# Nanobody mutations against NADPH azoreductase

The target is NADPH azoreductase from Pseudomonadota: MTEITAAMLVGSLRTGSINQRLARAIARYAPDTLRFRWIEMQDMPFYNGDLEVDRPAAVRAFVAAMQEVEAACIVTPEYNRSIPALLKNAIDWGSKPAAENVWRDRVIAMTGASPGGIGTAVGQQHLRQILAIQSATVLPGETYISFKTPDMIAEDGEIADPEVRAFIAGFAARFAALALRMR

The starting nanobody, numbered sequentially along its chain: EVQLLESGGGLVQPGGSLRLSCAASGRTSSVRVMGWFRQAPGKGREFVATIYVYSGTAYYGDSVKGRFTISRDNSKNTAYLQMNSLRAEDTAVYYCAASKRPGDGLEDPDYYQYWGQGTQVTVSS

Predicted structure:
Amino acid sequence: MTEITAAMLVGSLRTGSINQRLARAIARYAPDTLRFRWIEMQDMPFYNGDLEVDRPAAVRAFVAAMQEVEAACIVTPEYNRSIPALLKNAIDWGSKPAAENVWRDRVIAMTGASPGGIGTAVGQQHLRQILAIQSATVLPGETYISFKTPDMIAEDGEIADPEVRAFIAGFAARFAALALRMR
Amino acid sequence: EVQLLESGGGLVQPGGSLRLSCAASGRTSSVRVMGWFRQAPGKGREFVATIYVYSGTAYYGDSVKGRFTISRDNSKNTAYLQMNSLRAEDTAVYYCAASKRPGDGLEDPDYYQYWGQGTQVTVSS
């Protein structure tokens, strides 16, 4: 069986998020071997070690959902040259307890979109550092998306420009190929 | 490798109950999903139930929903299938199956890498 189920984790909650559109485009142009489950992160309280003895229901649900998928794709804006607090919080909760660490040895791809030329590059380097301590298997090759026009990716993820479409499809294909190779 | 051994099959009257067990041994830490399939004479393997080892989320085939319950005791690396309100059409060899991969498509026998030898369940009046 060559089918891969992966988490789609989007670090932006705002309406009209370009990173939500990018995530939809990745899913739209992914190879047939790769399917996504969208996993929500917003209902988890801030990580607090005192809560580990009786984890909040939203945390247990997040961990369970991550345990039901094989790989993960993280699509994130860059806030203050780093990842959003939402995403960092999910990483913190998903790492505890160590026996249930959802990041360890998992194939993870990352990308992100910004309106400017940075394309979330600085935030992604921070994310690579964070995931390294978790022993994640992060897809090599950096993918930075600059939204040169507001409609570069439609709300449903459709991309009109064939060069942009091929770039996104290539990212998804490399992610799928790595996940299969690491089986 | 992972080895699966079913037990608990037998003869039971319609309306009765039976509990199947599947003990996993070997590299059990690699098992992410455990499930049950059944095969009546002359038919293919039919999906019965599956459970995610870590989350405990369970899924059932339409023909057994509401009558069968799958559970797992992680300390014993054992999955259980509680079969209630048994009917003649539940007669089959029941196979335990396990997968190293979580994901969608768990109703497909090809998703599973490990299989038990099977245990006969016969529902007859």

All structures and binding effects here come from computation rather than measurement.

1. Could R101I cost the binder some of its grip on the target? No, the predicted grip tightens relative to the starting design. In the binder's CDR3, Arg101 packs against the target's Arg183, placing like charges close together. Ile101 keeps that packing and also touches the target's Met1 and Glu70, so it probably helps by replacing repulsion with nonpolar contact. This mutant becomes the reference, the best design so far, on which the next mutation is made.

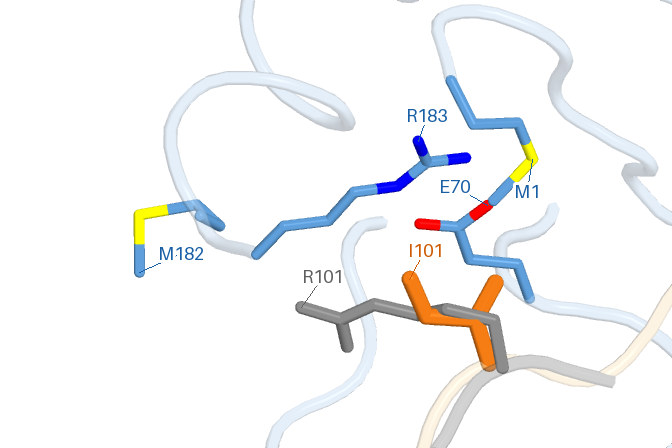
R101I beside target Met1, Glu70, Met182 and Arg183, with the old side chain gray, the new one orange and target residues blue. Throughout, dashed lines are the polar contacts of just the one model drawn; some don't hold up in repeat predictions, and the text doesn't count them.

2. Is D104W affinity-enhancing, affinity-reducing or neutral? It is predicted to be strongly affinity-reducing, and the mutant has no reliable pose. Asp104 in CDR3 forms a salt bridge with the target's Arg37 and a backbone hydrogen bond to its Thr5, both on strands. Tryptophan is bulky and uncharged, so it probably fits poorly and cannot replace the charge pairing.

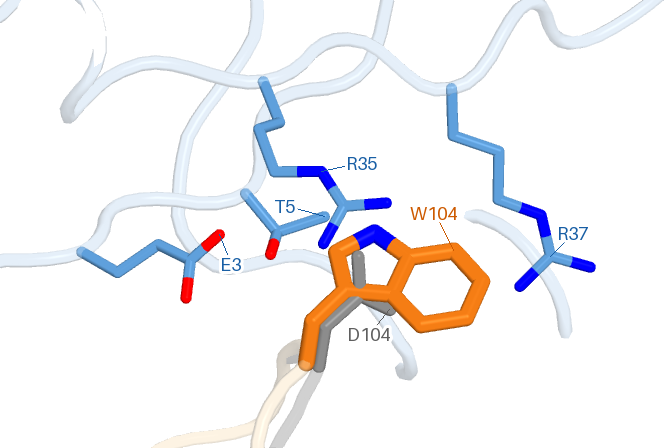
D104W near target Glu3, Thr5, Arg35 and Arg37.

3. What's the binding verdict on S55M? Unfavorable: predicted binding is far weaker, with no dependable placement on the target. Ser55 in CDR2 sits against a target helix, packing on Ala64 and Glu68, hydrogen-bonding to Glu68 and making a backbone hydrogen bond to Gln67. Methionine lacks the hydroxyl and may be too long for this spot.

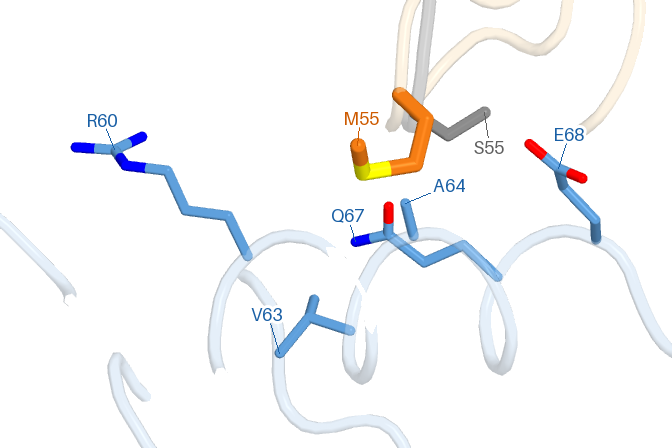
S55M laid onto the reference's pose, near target Arg60, Val63, Ala64, Gln67 and Glu68.

4. Can you tell whether S55N damages the interface? Yes, predicted binding suffers badly, and the pose is uncertain. Asparagine can donate hydrogen bonds, but its amide is larger than serine's hydroxyl and has a different geometry. Polarity alone appears insufficient beside the target's Ala64 and Glu68.

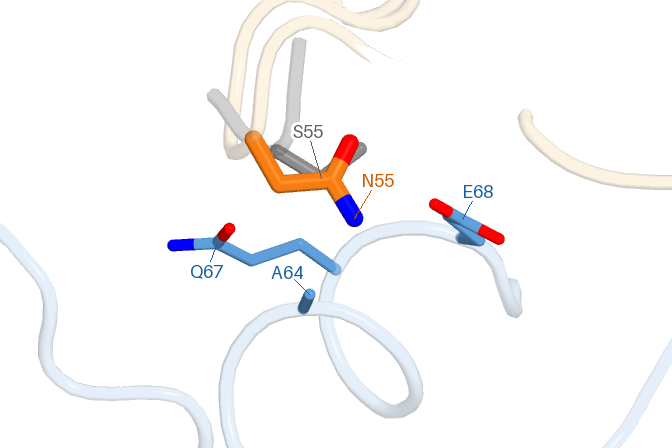
S55N laid onto the reference's pose, near target Ala64, Gln67 and Glu68.

5. Could S55R loosen the binder's hold? Yes, the modelled hold loosens greatly, and the binder takes a different pose. Arg55 gives up serine's contacts with the target's Ala64 and Glu68. It instead packs on the target's Gln67, Val102 and Arg106 and hydrogen-bonds to the target backbone at Asn101, Val102 and Arg104. The long side chain probably cannot fit the original site, and its new location puts it near the like charge of Arg106.

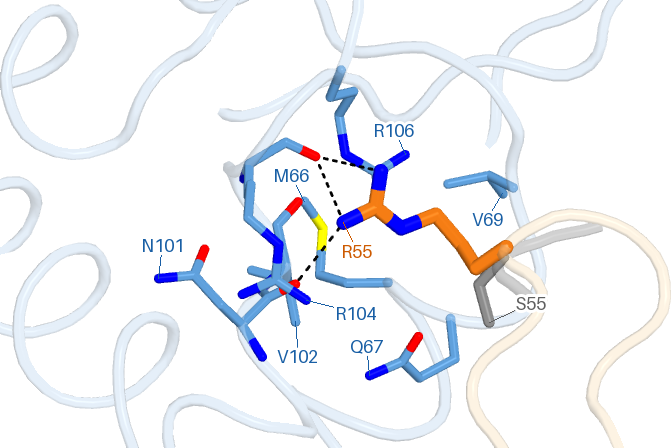
S55R with the reference laid onto the mutant's pose, near target Met66, Gln67, Val69, Asn101, Val102, Arg104 and Arg106.

6. How would you classify Y52S+Y111D? It is sharply affinity-reducing in the prediction, with no trustworthy pose. Tyr52 in CDR2 packs on the target's Glu68, and Tyr111 in CDR3 on its Met1. Both rings give way to small polar groups that offer less packing surface, but either mutation could be responsible.

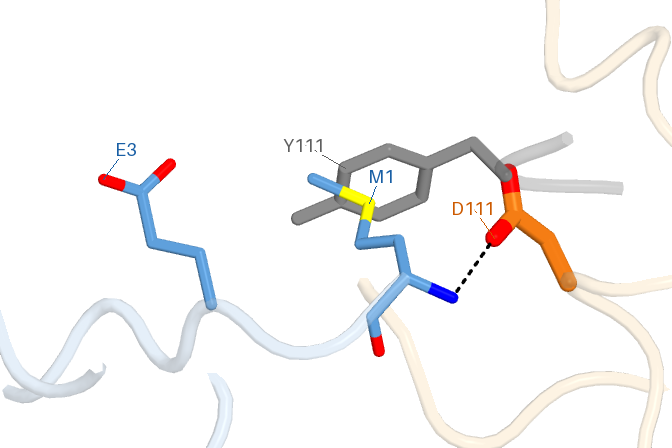
The Y111D mutation near target Met1 and Glu3.

7. What's the verdict on Y54F+Y111H? Favorable: stronger predicted binding. Phe54 in CDR2 packs on the target's Gln67, as tyrosine does, and His111 preserves the packing on its Met1. Flat rings evidently serve at both sites without tyrosine's hydroxyl, though the unchanged contacts neither explain the gain nor show which mutation supplies it. Both enter the reference.

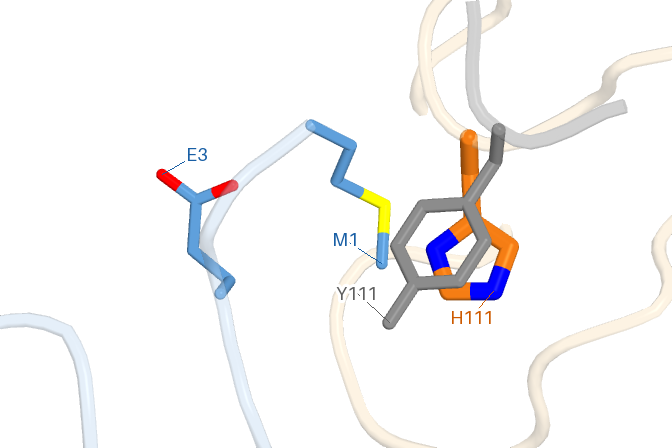
The Y111H mutation near target Met1 and Glu3.

8. Does V53L damage the interface? No, predicted binding holds about level. Neither valine nor leucine at this CDR2 position touches the target consistently. Nearby, the binder's Phe54 gains packing on the target's Val63, Ala64 and Glu100, while its Ser55 loses packing on Glu68. These shifts may cancel out, and the reference keeps Val53.

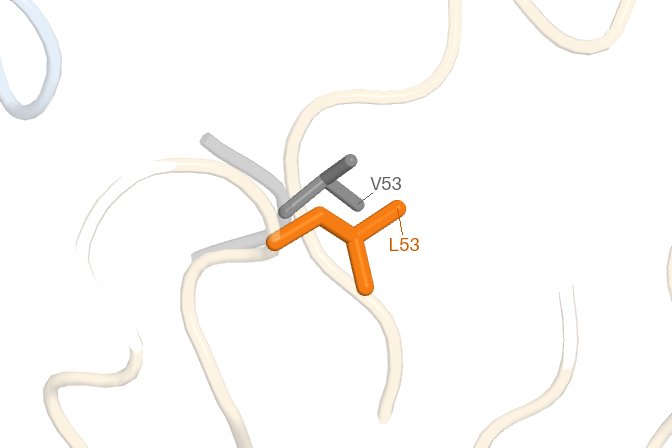
V53L, with no target residue close enough to be drawn.

9. Could S55A cost the binder some grip? Yes, the computed grip loosens. Ala55 retains the packing on the target's Ala64 and the backbone hydrogen bond to Gln67, but loses both the packing and the hydrogen bond with Glu68. The loss is milder than with methionine, asparagine or arginine, suggesting that small size preserves the fit while serine's hydroxyl adds to it.

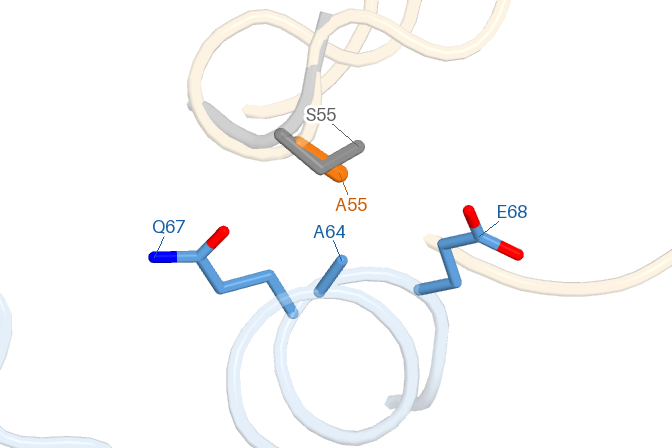
S55A near target Ala64, Gln67 and Glu68.

10. Is Y52G+G103L enhancing, reducing or neutral for affinity? It greatly reduces predicted affinity and leaves the pose unresolved. Gly52 has no ring to pack on the target's Glu68. Gly103 in CDR3 makes a backbone-to-backbone hydrogen bond with that same glutamate, a close approach that leucine may obstruct. The two effects cannot be separated here.

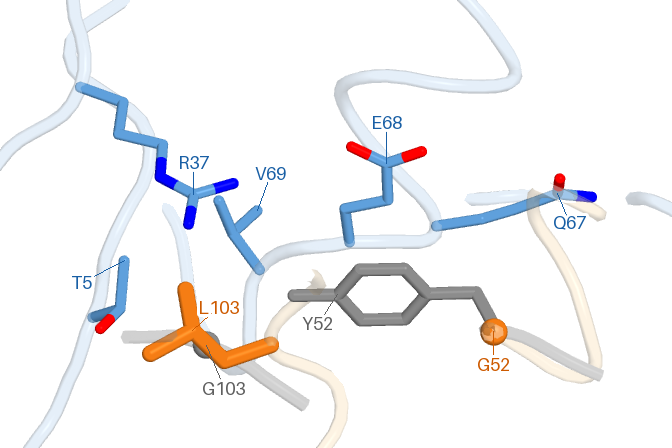
Y52G+G103L laid onto the reference's pose, near target Thr5, Arg37, Gln67, Glu68 and Val69.

11. What's the binding verdict on S99T+H111Y? Unfavorable: weaker predicted binding. CDR3 position 99 has no lasting target contact as serine or threonine, and the restored Tyr111 packs on the target's Met1 just as histidine does. The contacts leave the decline unexplained. Together with mutant 7, it hints at a preference for His111, but neither mutant isolates that change.

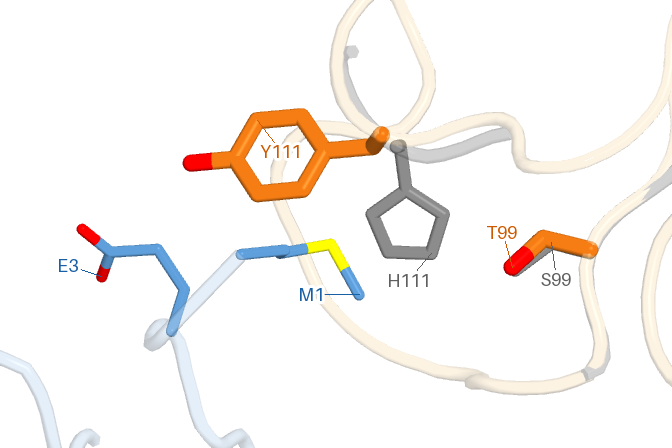
S99T+H111Y with target Met1 and Glu3.

12. Would Y52D+P102K harm the interface? Yes, predicted binding suffers severely, and no convincing pose emerges. Pro102 in CDR3 packs on the target's Glu68, Val69 and Glu70, where the helix runs into a loop. Lysine replaces that compact ring with a flexible charged chain, while Asp52 swaps tyrosine's packing on Glu68 for a potentially repulsive negative charge. Either could be costly.

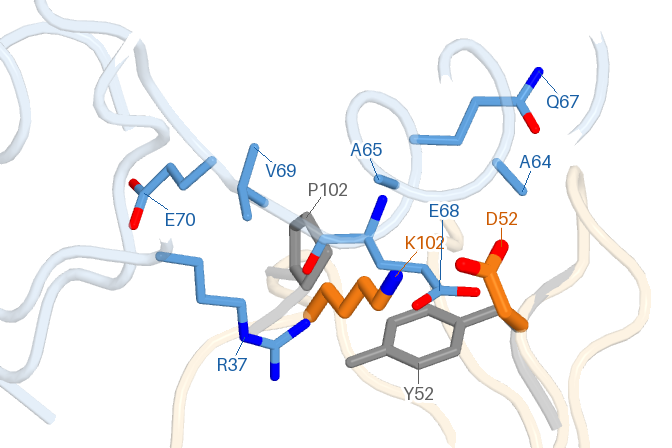
Y52D+P102K laid onto the reference's pose, near target Arg37, Ala64, Ala65 and Gln67 through Glu70.

13. Could Y59I weaken the binder's grip? No, the predicted grip tightens. Tyr59 in CDR2 only grazes the target's Glu68, and Ile59 makes no regular contact with the target. The contacts do not account for the improvement, which may arise indirectly through the shape of CDR2. Ile59 joins the reference.

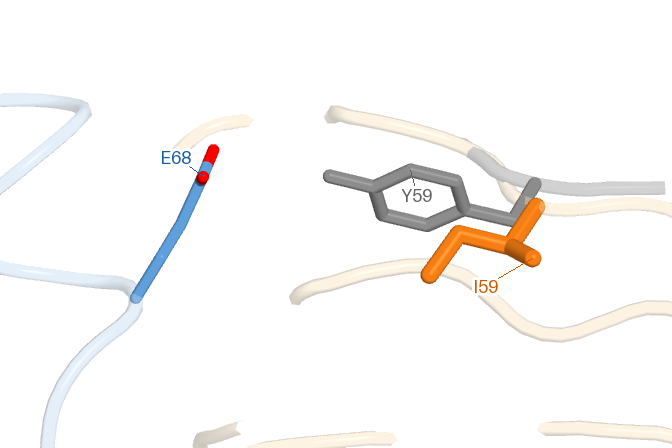
Y59I near target Glu68.

14. How would you classify P102R? It is predicted to reduce affinity greatly, with no credible pose. A positive charge might seem suited to the target's Glu68 and Glu70, but the binder's Pro102 packs against these residues and Val69. As with the lysine-containing mutant, the likely inference is that proline's compact shape and backbone rigidity matter more than charge pairing.

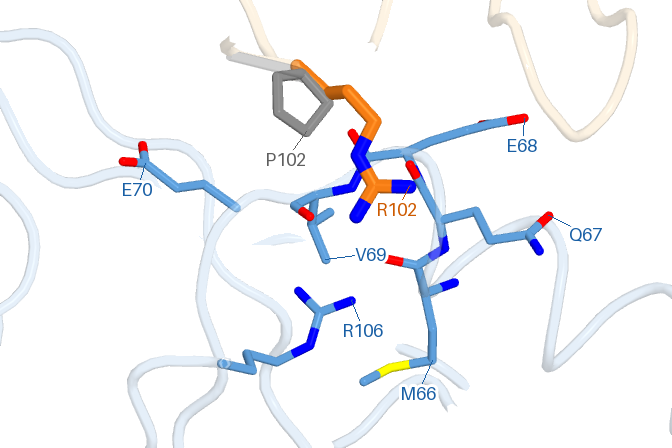
P102R laid onto the reference's pose, near target Met66 through Glu70 and Arg106.

15. What's the verdict on S55T+G103K? Unfavorable: much weaker predicted binding and an undetermined pose. Threonine keeps a hydroxyl but adds a methyl group where the binder's Ser55 meets the target's Ala64 and Glu68. Lysine adds a long side chain where the binder's Gly103 bonds to the Glu68 backbone. Crowding is plausible at either site, so threonine's own effect remains unknown.

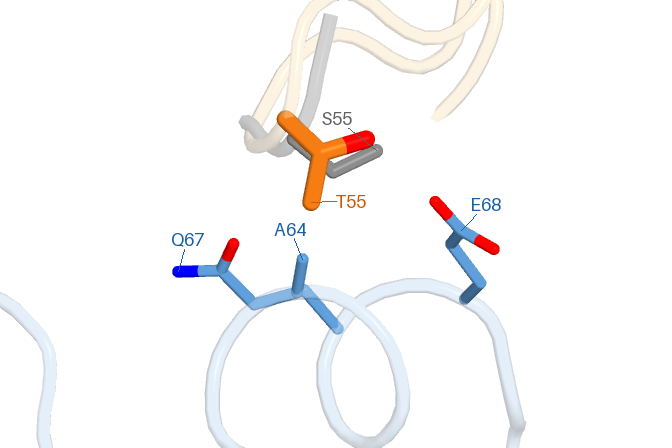
The S55T mutation laid onto the reference's pose, near target Ala64, Gln67 and Glu68.

The best design is mutant 13, which carries Y54F+Y59I+R101I+Y111H and is predicted to bind far better than the start, with a confidently modelled interface: EVQLLESGGGLVQPGGSLRLSCAASGRTSSVRVMGWFRQAPGKGREFVATIYVFSGTAIYGDSVKGRFTISRDNSKNTAYLQMNSLRAEDTAVYYCAASKIPGDGLEDPDHYQYWGQGTQVTVSS

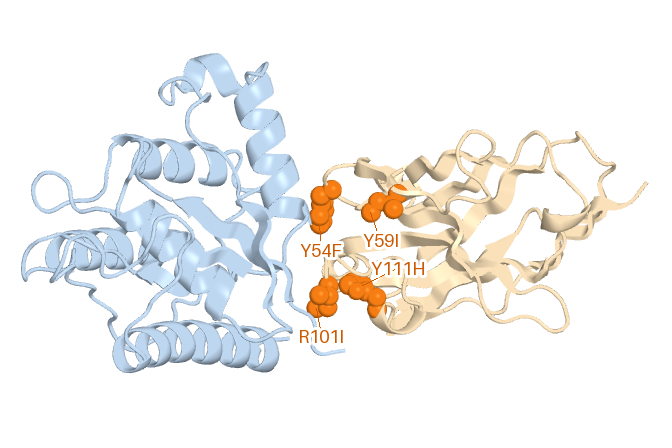
The whole final complex, with the target pale blue, the binder pale orange and side chains that differ from the start as orange spheres.

The predictions favor a binder built around the target's Glu68. The binder's Ser55 and Thr57 hydrogen-bond to it, Gly103 bonds to its backbone, and Tyr52 and Pro102 pack against it. The favored side chains are a small hydroxyl-bearing one at 55 and a rigid proline at 102. Tyrosine at 52 and glycine at 103 also look worth keeping, although they are changed only in paired mutations.

Around this core, the predictions favor an acidic residue at binder position 104, which in the final model forms salt bridges with the target's Arg35 and Arg37, and a nonpolar one at 101, against the target's Met1 and Arg183. The binder's rings at 54 and 111 pack on the target's Gln67 and Met1 respectively, and its Arg32 in CDR1 hydrogen-bonds to the Gln67 backbone despite lying near the target's Arg106. Isoleucine is preferred to tyrosine at binder position 59 for reasons the contacts do not reveal. The predictions argue against larger side chains at 55, long basic ones at 102, a bulky uncharged one at 104, and a positive charge at 101 facing the target's Arg183.